Engineer: The target is a TF-B3 domain-containing protein from Nyssa sinensis: MNGRELSFKKKLSSTDVNRNLEIPRSRARHLPAGNQTMRVLEQNGRPWLLKCSRRRGGRRYLTDQWRDFVRTVTPRKGDILRFYYSAADVFRLDPLAL

The starting minibinder is: MTWKEFLEKNDKLVDKMINLLSNGEAEKVDPSKVEGLPKYMKEIFELFKKRYLYYKKQSEEGKPRLEKEDKKFEEEFEKIIKKNQ

Predicted structure:
Amino acid sequence: MNGRELSFKKKLSSTDVNRNLEIPRSRARHLPAGNQTMRVLEQNGRPWLLKCSRRRGGRRYLTDQWRDFVRTVTPRKGDILRFYYSAADVFRLDPLAL
Amino acid sequence: MTWKEFLEKNDKLVDKMINLLSNGEAEKVDPSKVEGLPKYMKEIFELFKKRYLYYKKQSEEGKPRLEKEDKKFEEEFEKIIKKNQ
Repeated sequence: MNGRELSFKKKLSSTDVNRNLEIPRSRARHLPAGNQTMRVLEQNGRPWLLKCSRRRGGRRYLTDQWRDFVRTVTPRKGDILRFYYSAADVFRLDPLAL
Repeated sequence: MTWKEFLEKNDKLVDKMINLLSNGEAEKVDPSKVEGLPKYMKEIFELFKKRYLYYKKQSEEGKPRLEKEDKKFEEEFEKIIKKNQ
């Protein structure tokens, strides 16, 4: 297996946990242009279909199944999520900071 | 230094540990055999491996993580750091 490249990491804010995950603009690599869906895979291969939504000012958010992810995985404020690029529109999520 | 501070400040090492653990069967990864790491970093990697496997199991079973397990992990991490300062 080739090493995975870190696309971005996020220290979760209260807003991230309660609404949608805001992607830090200056740190994200390999994110799809536009409003495309990312397949984000957990360690066990469970997929989450997260739309990478671009909004005014170029801010990007993960939406769609993000709320289901929060309900299921229970990340908390201050946790650090690391998203690794795997293939076109496929990312791996490693919740080790959780 | 806390675990979360370690994660924030040590990207290359954290990425290496994650890549090694995700590259196959994580239980077979032996942190003691990783070249170029001081002994205390190998202890950290052993603890990291335990946490990686715990989260993988919780996710497979659809279970949330438990706060008291998080606290135990963080206490173990801090003990390793203090012993090696």

Analyst: All structures and binding effects here, however plausible, are predictions rather than measurements.

Engineer: Round one changes binder aspartate 11 to glutamate, phenylalanine 48 to leucine and aspartate 70 to serine. What happens?

Analyst: The variant ranks far lower, so the start remains the parent sequence. Originally, Asp11 pairs with target Lys9 and Arg82, Phe48 meets target Leu96, and Asp70 pairs with target Arg76. The variant cannot be placed reliably, leaving the cause open.

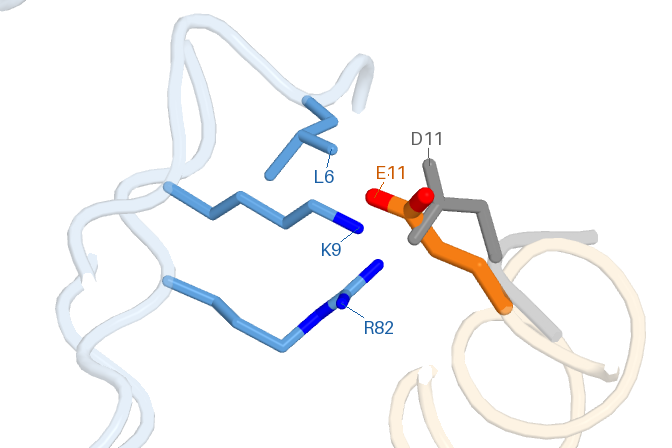
Aspartate 11 to glutamate, overlaid on the parent pose near target Leu6, Lys9 and Arg82, with old side chain gray, new orange and target blue. Each close-up shows one of several predicted models, with close polar atoms joined by dashes; the text goes by what most predictions agree on, which may be fewer bonds.

Engineer: What about serine 59 to arginine, in helix 3?

Analyst: It is predicted to strengthen binding and is kept. Serine hydrogen-bonds to target Glu42, Asn44 and Arg46. Arginine forms a salt bridge with Glu42, which probably outweighs having positive Arg46 nearby.

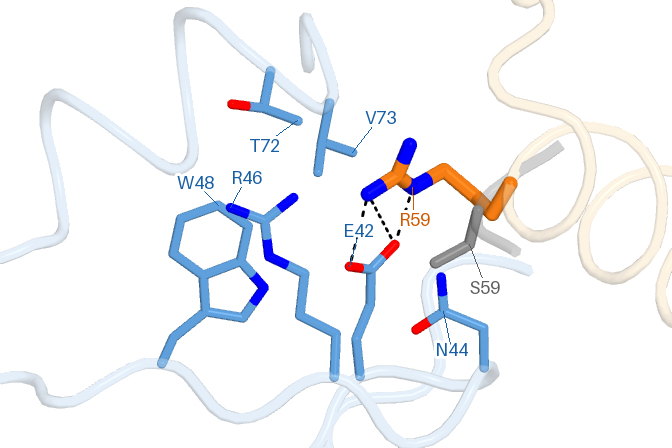
Serine 59 to arginine, near target Glu42, Asn44 and Arg46.

Engineer: And lysine 4 to methionine, serine 22 to tyrosine and arginine 59 to leucine?

Analyst: They are expected to reduce affinity. Met4 contacts target Ile80 and Leu98, and Tyr22 meets target Arg4 and Arg92, but this apparently cannot replace the salt bridges Lys4 and Arg59 make with target Asp79 and Glu42.

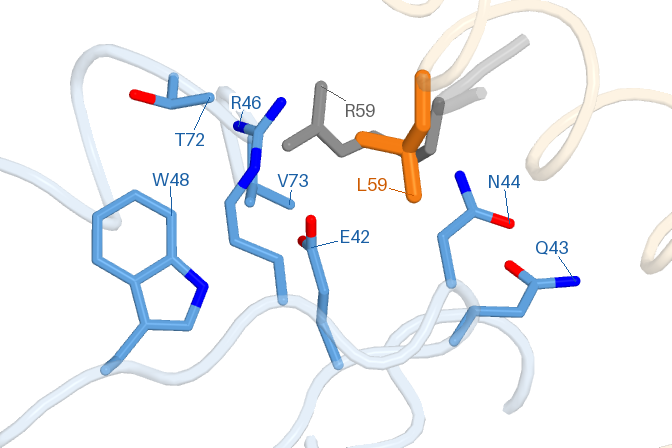
Arginine 59 to leucine, near target Glu42, Gln43 and Val73.

Engineer: Next, glutamate 8 to tryptophan, asparagine 23 to threonine and lysine 56 to tyrosine?

Analyst: These are predicted to stabilize the complex and carry forward. In helix 1, Trp8 trades a salt bridge to target Lys11 for packing along target Lys9, Lys10 and Lys11, whose long carbon chains can suit an aromatic ring. Tyr56 adds a backbone hydrogen bond with target Gln43, while Thr23 makes no lasting contact. Individual contributions are unresolved.

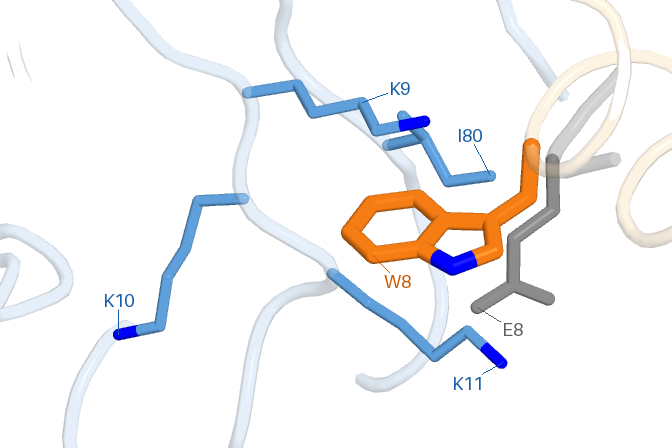
Glutamate 8 to tryptophan, near target Lys9, Lys10, Lys11 and Ile80.

Engineer: How about tryptophan 8 to glutamate, isoleucine 18 to threonine and tyrosine 56 to leucine?

Analyst: That variant is predicted to bind much more weakly. Glu8 regains its salt bridge but loses the packing along the target lysines. Position 18 exchanges target Tyr84 for Arg4, and position 56 loses target Asn44. Any of these could matter.

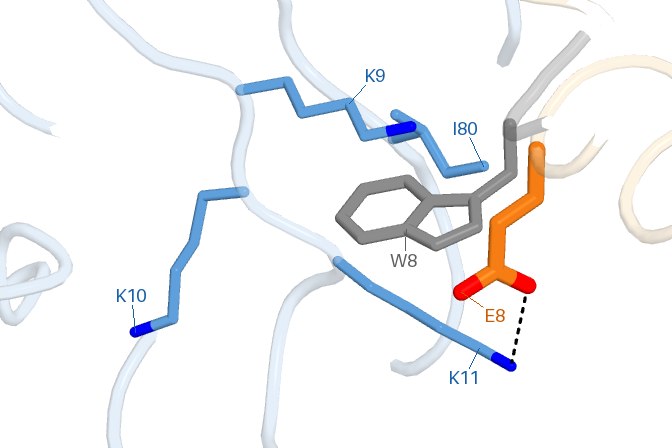
Tryptophan 8 to glutamate, near target Lys9, Lys11 and Ile80.

Engineer: Then arginine 59 to valine, glutamate 60 to aspartate and phenylalanine 73 to tryptophan?

Analyst: The variant ranks about level, and the parent sequence stays. Val59 loses the bridge to target Glu42, Asp60 lets go of target Asn44, and position 73 has no steady contact either way. The contacts don't explain this tolerance.

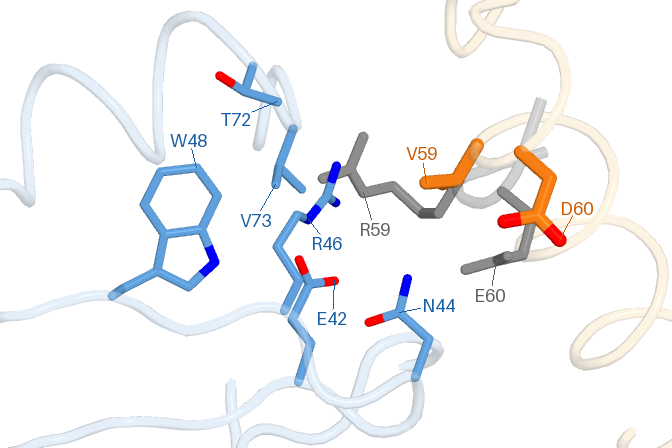
Arginine 59 to valine and glutamate 60 to aspartate, near target Glu42, Asn44 and Arg46.

Engineer: And arginine 59 to serine alone?

Analyst: It is predicted to weaken binding. A hydrogen bond to target Arg46 replaces the bridge to target Glu42. Arginine again beats serine, though the valine round suggests the bridge is not indispensable.

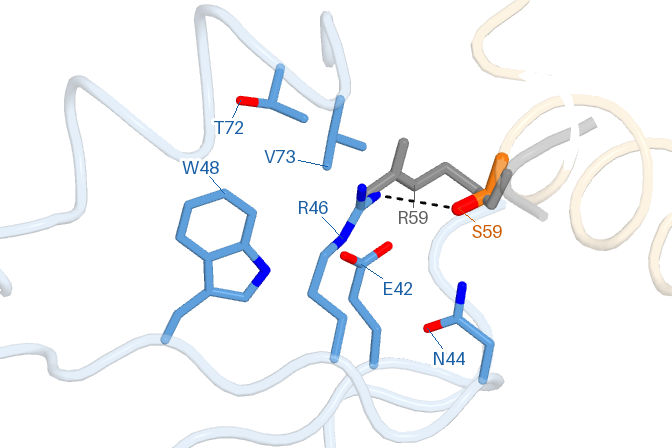
Arginine 59 to serine, near target Glu42 and Arg46.

Engineer: What does tyrosine 55 to valine do in helix 3?

Analyst: Predicted affinity is essentially unchanged, so it is not kept. Valine still touches target Pro95 but loses target Leu96 and a hydrogen bond to target Glu42, suggesting the ring contributes little overall.

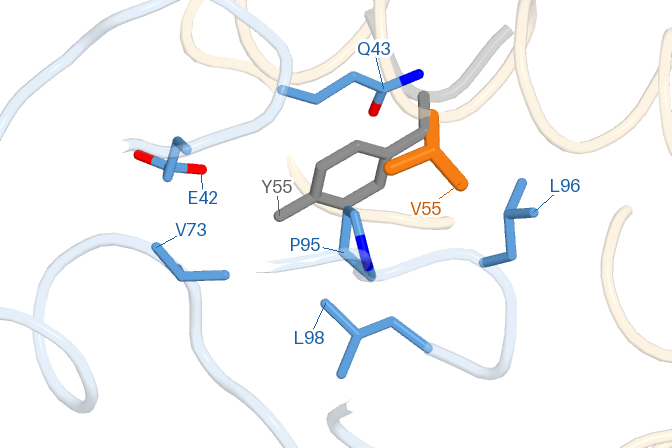
Tyrosine 55 to valine, near target Glu42, Pro95 and Leu96.

Engineer: Now aspartate 11 to glutamate, aspartate 15 to threonine and leucine 20 to glutamate, all in helix 2?

Analyst: They are predicted to destabilize the complex. Glu11 keeps both salt bridges, and position 20 makes no steady contact. Thr15 still hydrogen-bonds to target Tyr84 but lacks the charge to pair with target Arg82, a plausible cost.

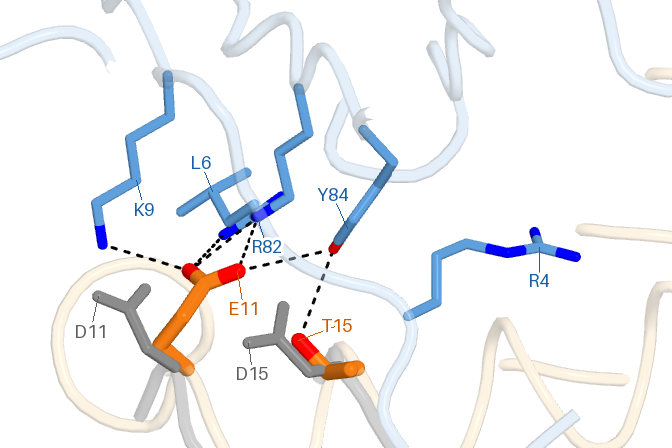
Aspartate 11 to glutamate and aspartate 15 to threonine, near target Lys9, Arg82 and Tyr84.

Engineer: What about arginine 51 to phenylalanine?

Analyst: It ranks lower. Arginine only grazes the target, whereas phenylalanine rests against target Leu96, Ala97 and Leu98. However, binder Tyr52 and Tyr56 lose backbone hydrogen bonds with target Gln43, so the ring may unsettle helix 3.

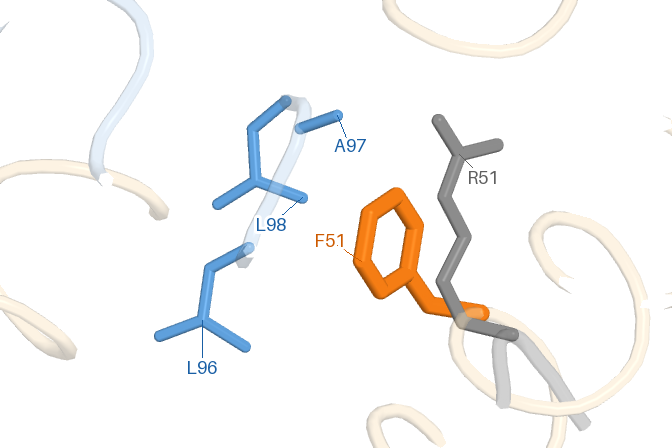
Arginine 51 to phenylalanine, near target Leu96, Ala97 and Leu98.

Engineer: And isoleucine 18 to threonine, tyrosine 56 to leucine and aspartate 70 to glutamate?

Analyst: These are expected to enhance affinity and join the parent sequence. The binder shifts: Thr18 leaves target Tyr84 for Ala97, Leu56 finds hydrophobic target Leu96, and Glu70 loses the bridge to target Arg76. Two of these changes also appear in round five, which points toward losing Trp8 as the problem there.

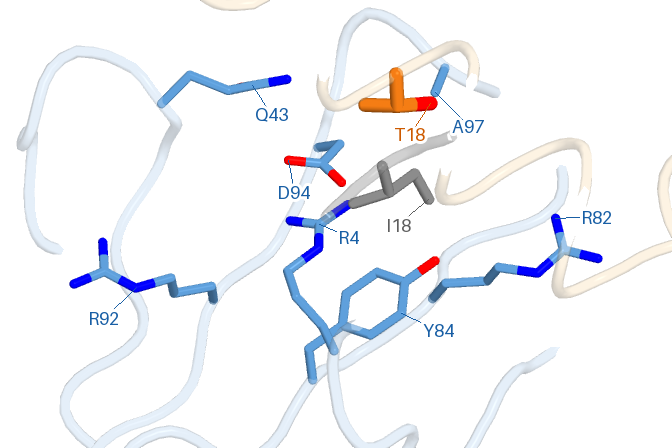
Isoleucine 18 to threonine, near target Tyr84, Asp94 and Ala97.

Engineer: Next, lysine 4 to alanine, leucine 7 to aspartate and aspartate 11 to isoleucine?

Analyst: The variant ranks far lower, with no dependable binding arrangement. It removes the charges that pair with target Asp79, Lys9 and Arg82, and puts an acid at position 7, which has a backbone hydrogen bond with Arg82. Lost charge pairing is one likely reason.

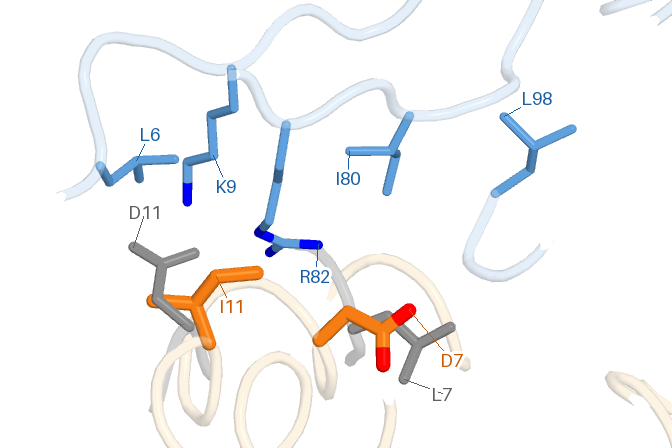
Aspartate 11 to isoleucine and leucine 7 to aspartate, overlaid on the parent pose near target Lys9, Ile80 and Arg82.

Engineer: How does tryptophan 8 to lysine fare?

Analyst: It is predicted to weaken binding greatly, and its placement is uncertain. Tryptophan covers target Ile80 and three target lysines. Another lysine probably sacrifices that packing and adds repulsion.

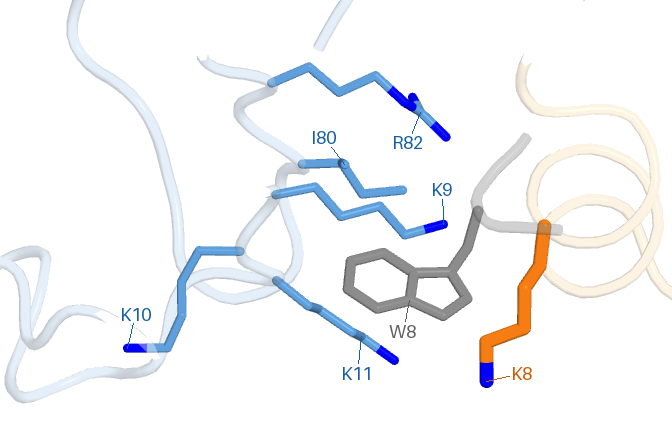
Tryptophan 8 to lysine, overlaid on the parent pose near target Lys9, Lys10, Lys11 and Ile80.

Engineer: And tyrosine 55 to threonine?

Analyst: This variant is predicted to bind more tightly and becomes the parent sequence. Both residues touch target Leu96, so local contacts don't explain it. Elsewhere, binder Lys4 gains a hydrogen bond to the backbone of target Gly78, and binder Arg65 no longer crowds positive target Arg76, which may help.

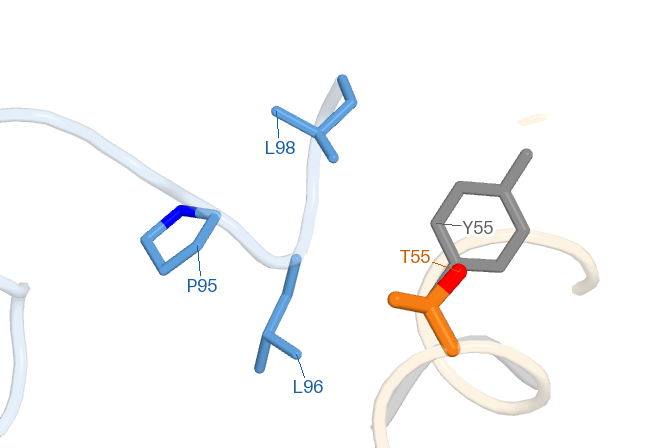
Tyrosine 55 to threonine, near target Pro95, Leu96 and Leu98.

Engineer: What about lysine 4 to arginine, lysine 16 to arginine and tyrosine 52 to histidine?

Analyst: They are expected to reduce affinity sharply. Arg4 keeps lysine's contacts, Arg16 has no steady partner, and His52 adds target Gln43 and Pro95. But the binder shifts, and its Trp8 and Asp15 lose hydrogen bonds with target Arg82 and Arg4, possibly outweighing those gains.

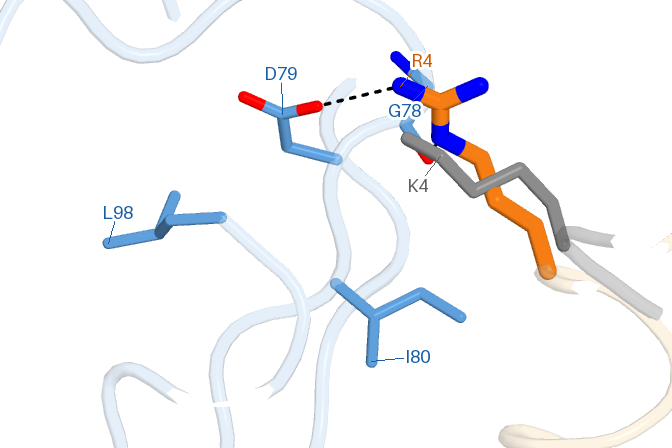
Lysine 4 to arginine, near target Gly78 and Asp79.

Engineer: Then asparagine 19 to glutamine, threonine 55 to isoleucine and arginine 59 to tyrosine?

Analyst: That combination ranks lower. Gln19 reaches the target's first residues, and Ile55 still touches target Leu96. Tyr59 replaces the salt bridge to target Glu42 with a hydrogen bond, and binder Arg65 again crowds target Arg76. Either could contribute.

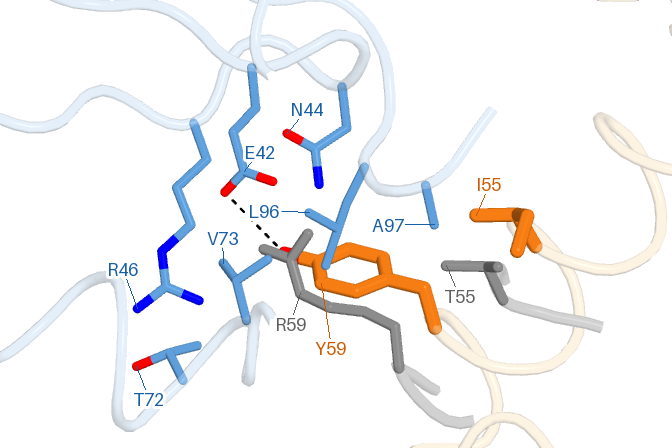
Arginine 59 to tyrosine and threonine 55 to isoleucine, near target Glu42, Val73 and Leu96.

Engineer: And tryptophan 8 to glutamate, threonine 18 to isoleucine and arginine 65 to proline?

Analyst: They are predicted to destabilize the complex severely. The binder shifts, Ile18 returns to target Tyr84, and Pro65, in a loop, loses target Arg76 and Asp79. Glu8 again gives up packing along the target lysines, probably part of the cost.

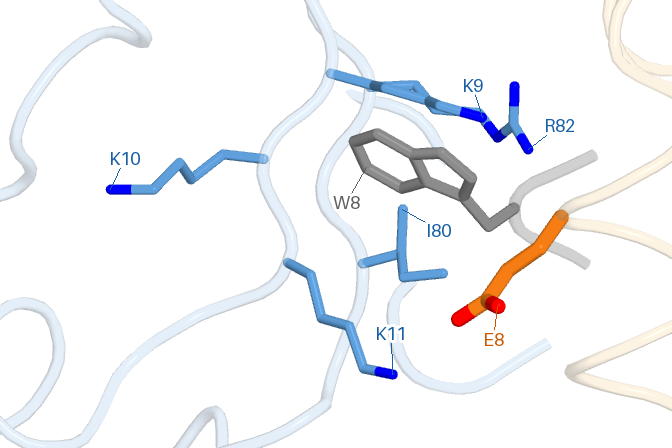
Tryptophan 8 to glutamate, near target Lys9, Lys11, Ile80 and Arg82.

Engineer: Which design ranks highest overall?

Analyst: The one from round fourteen, predicted to bind far more tightly than the start: MTWKEFLWKNDKLVDKMTNLLSTGEAEKVDPSKVEGLPKYMKEIFELFKKRYLYTLKQREEGKPRLEKEEKKFEEEFEKIIKKNQ

Its new residues are Trp8, Thr18, Thr23, Thr55, Leu56, Arg59 and Glu70.

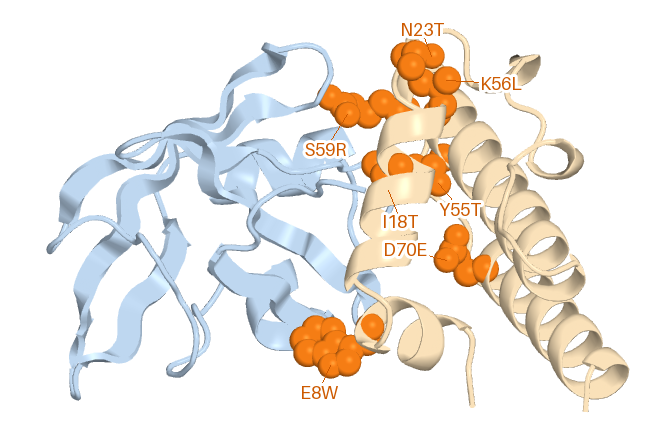
The final complex, with target pale blue, binder pale orange and side chains differing from the start as orange spheres.

Engineer: What does this target want from a binder?

Analyst: The predictions favor tryptophan at binder position 8, against target Lys9 through Lys11 and Ile80. They also favor complementary charges: binder Lys4 and Arg65 for target Asp79, binder Asp11 for target Lys9 and Arg82, binder Asp15 for target Arg4 and, less strictly, binder Arg59 for target Glu42. Around target Leu96 and Ala97, the favored binder combines aromatics at 48 and 52, leucine at 56 and small threonines at 18 and 55.

The predictions disfavor a charged residue at binder position 8, phenylalanine at 51 and serine at 59. Combinations that strip several salt bridges also rank lower, and extra contacts alone do not ensure stronger predicted binding.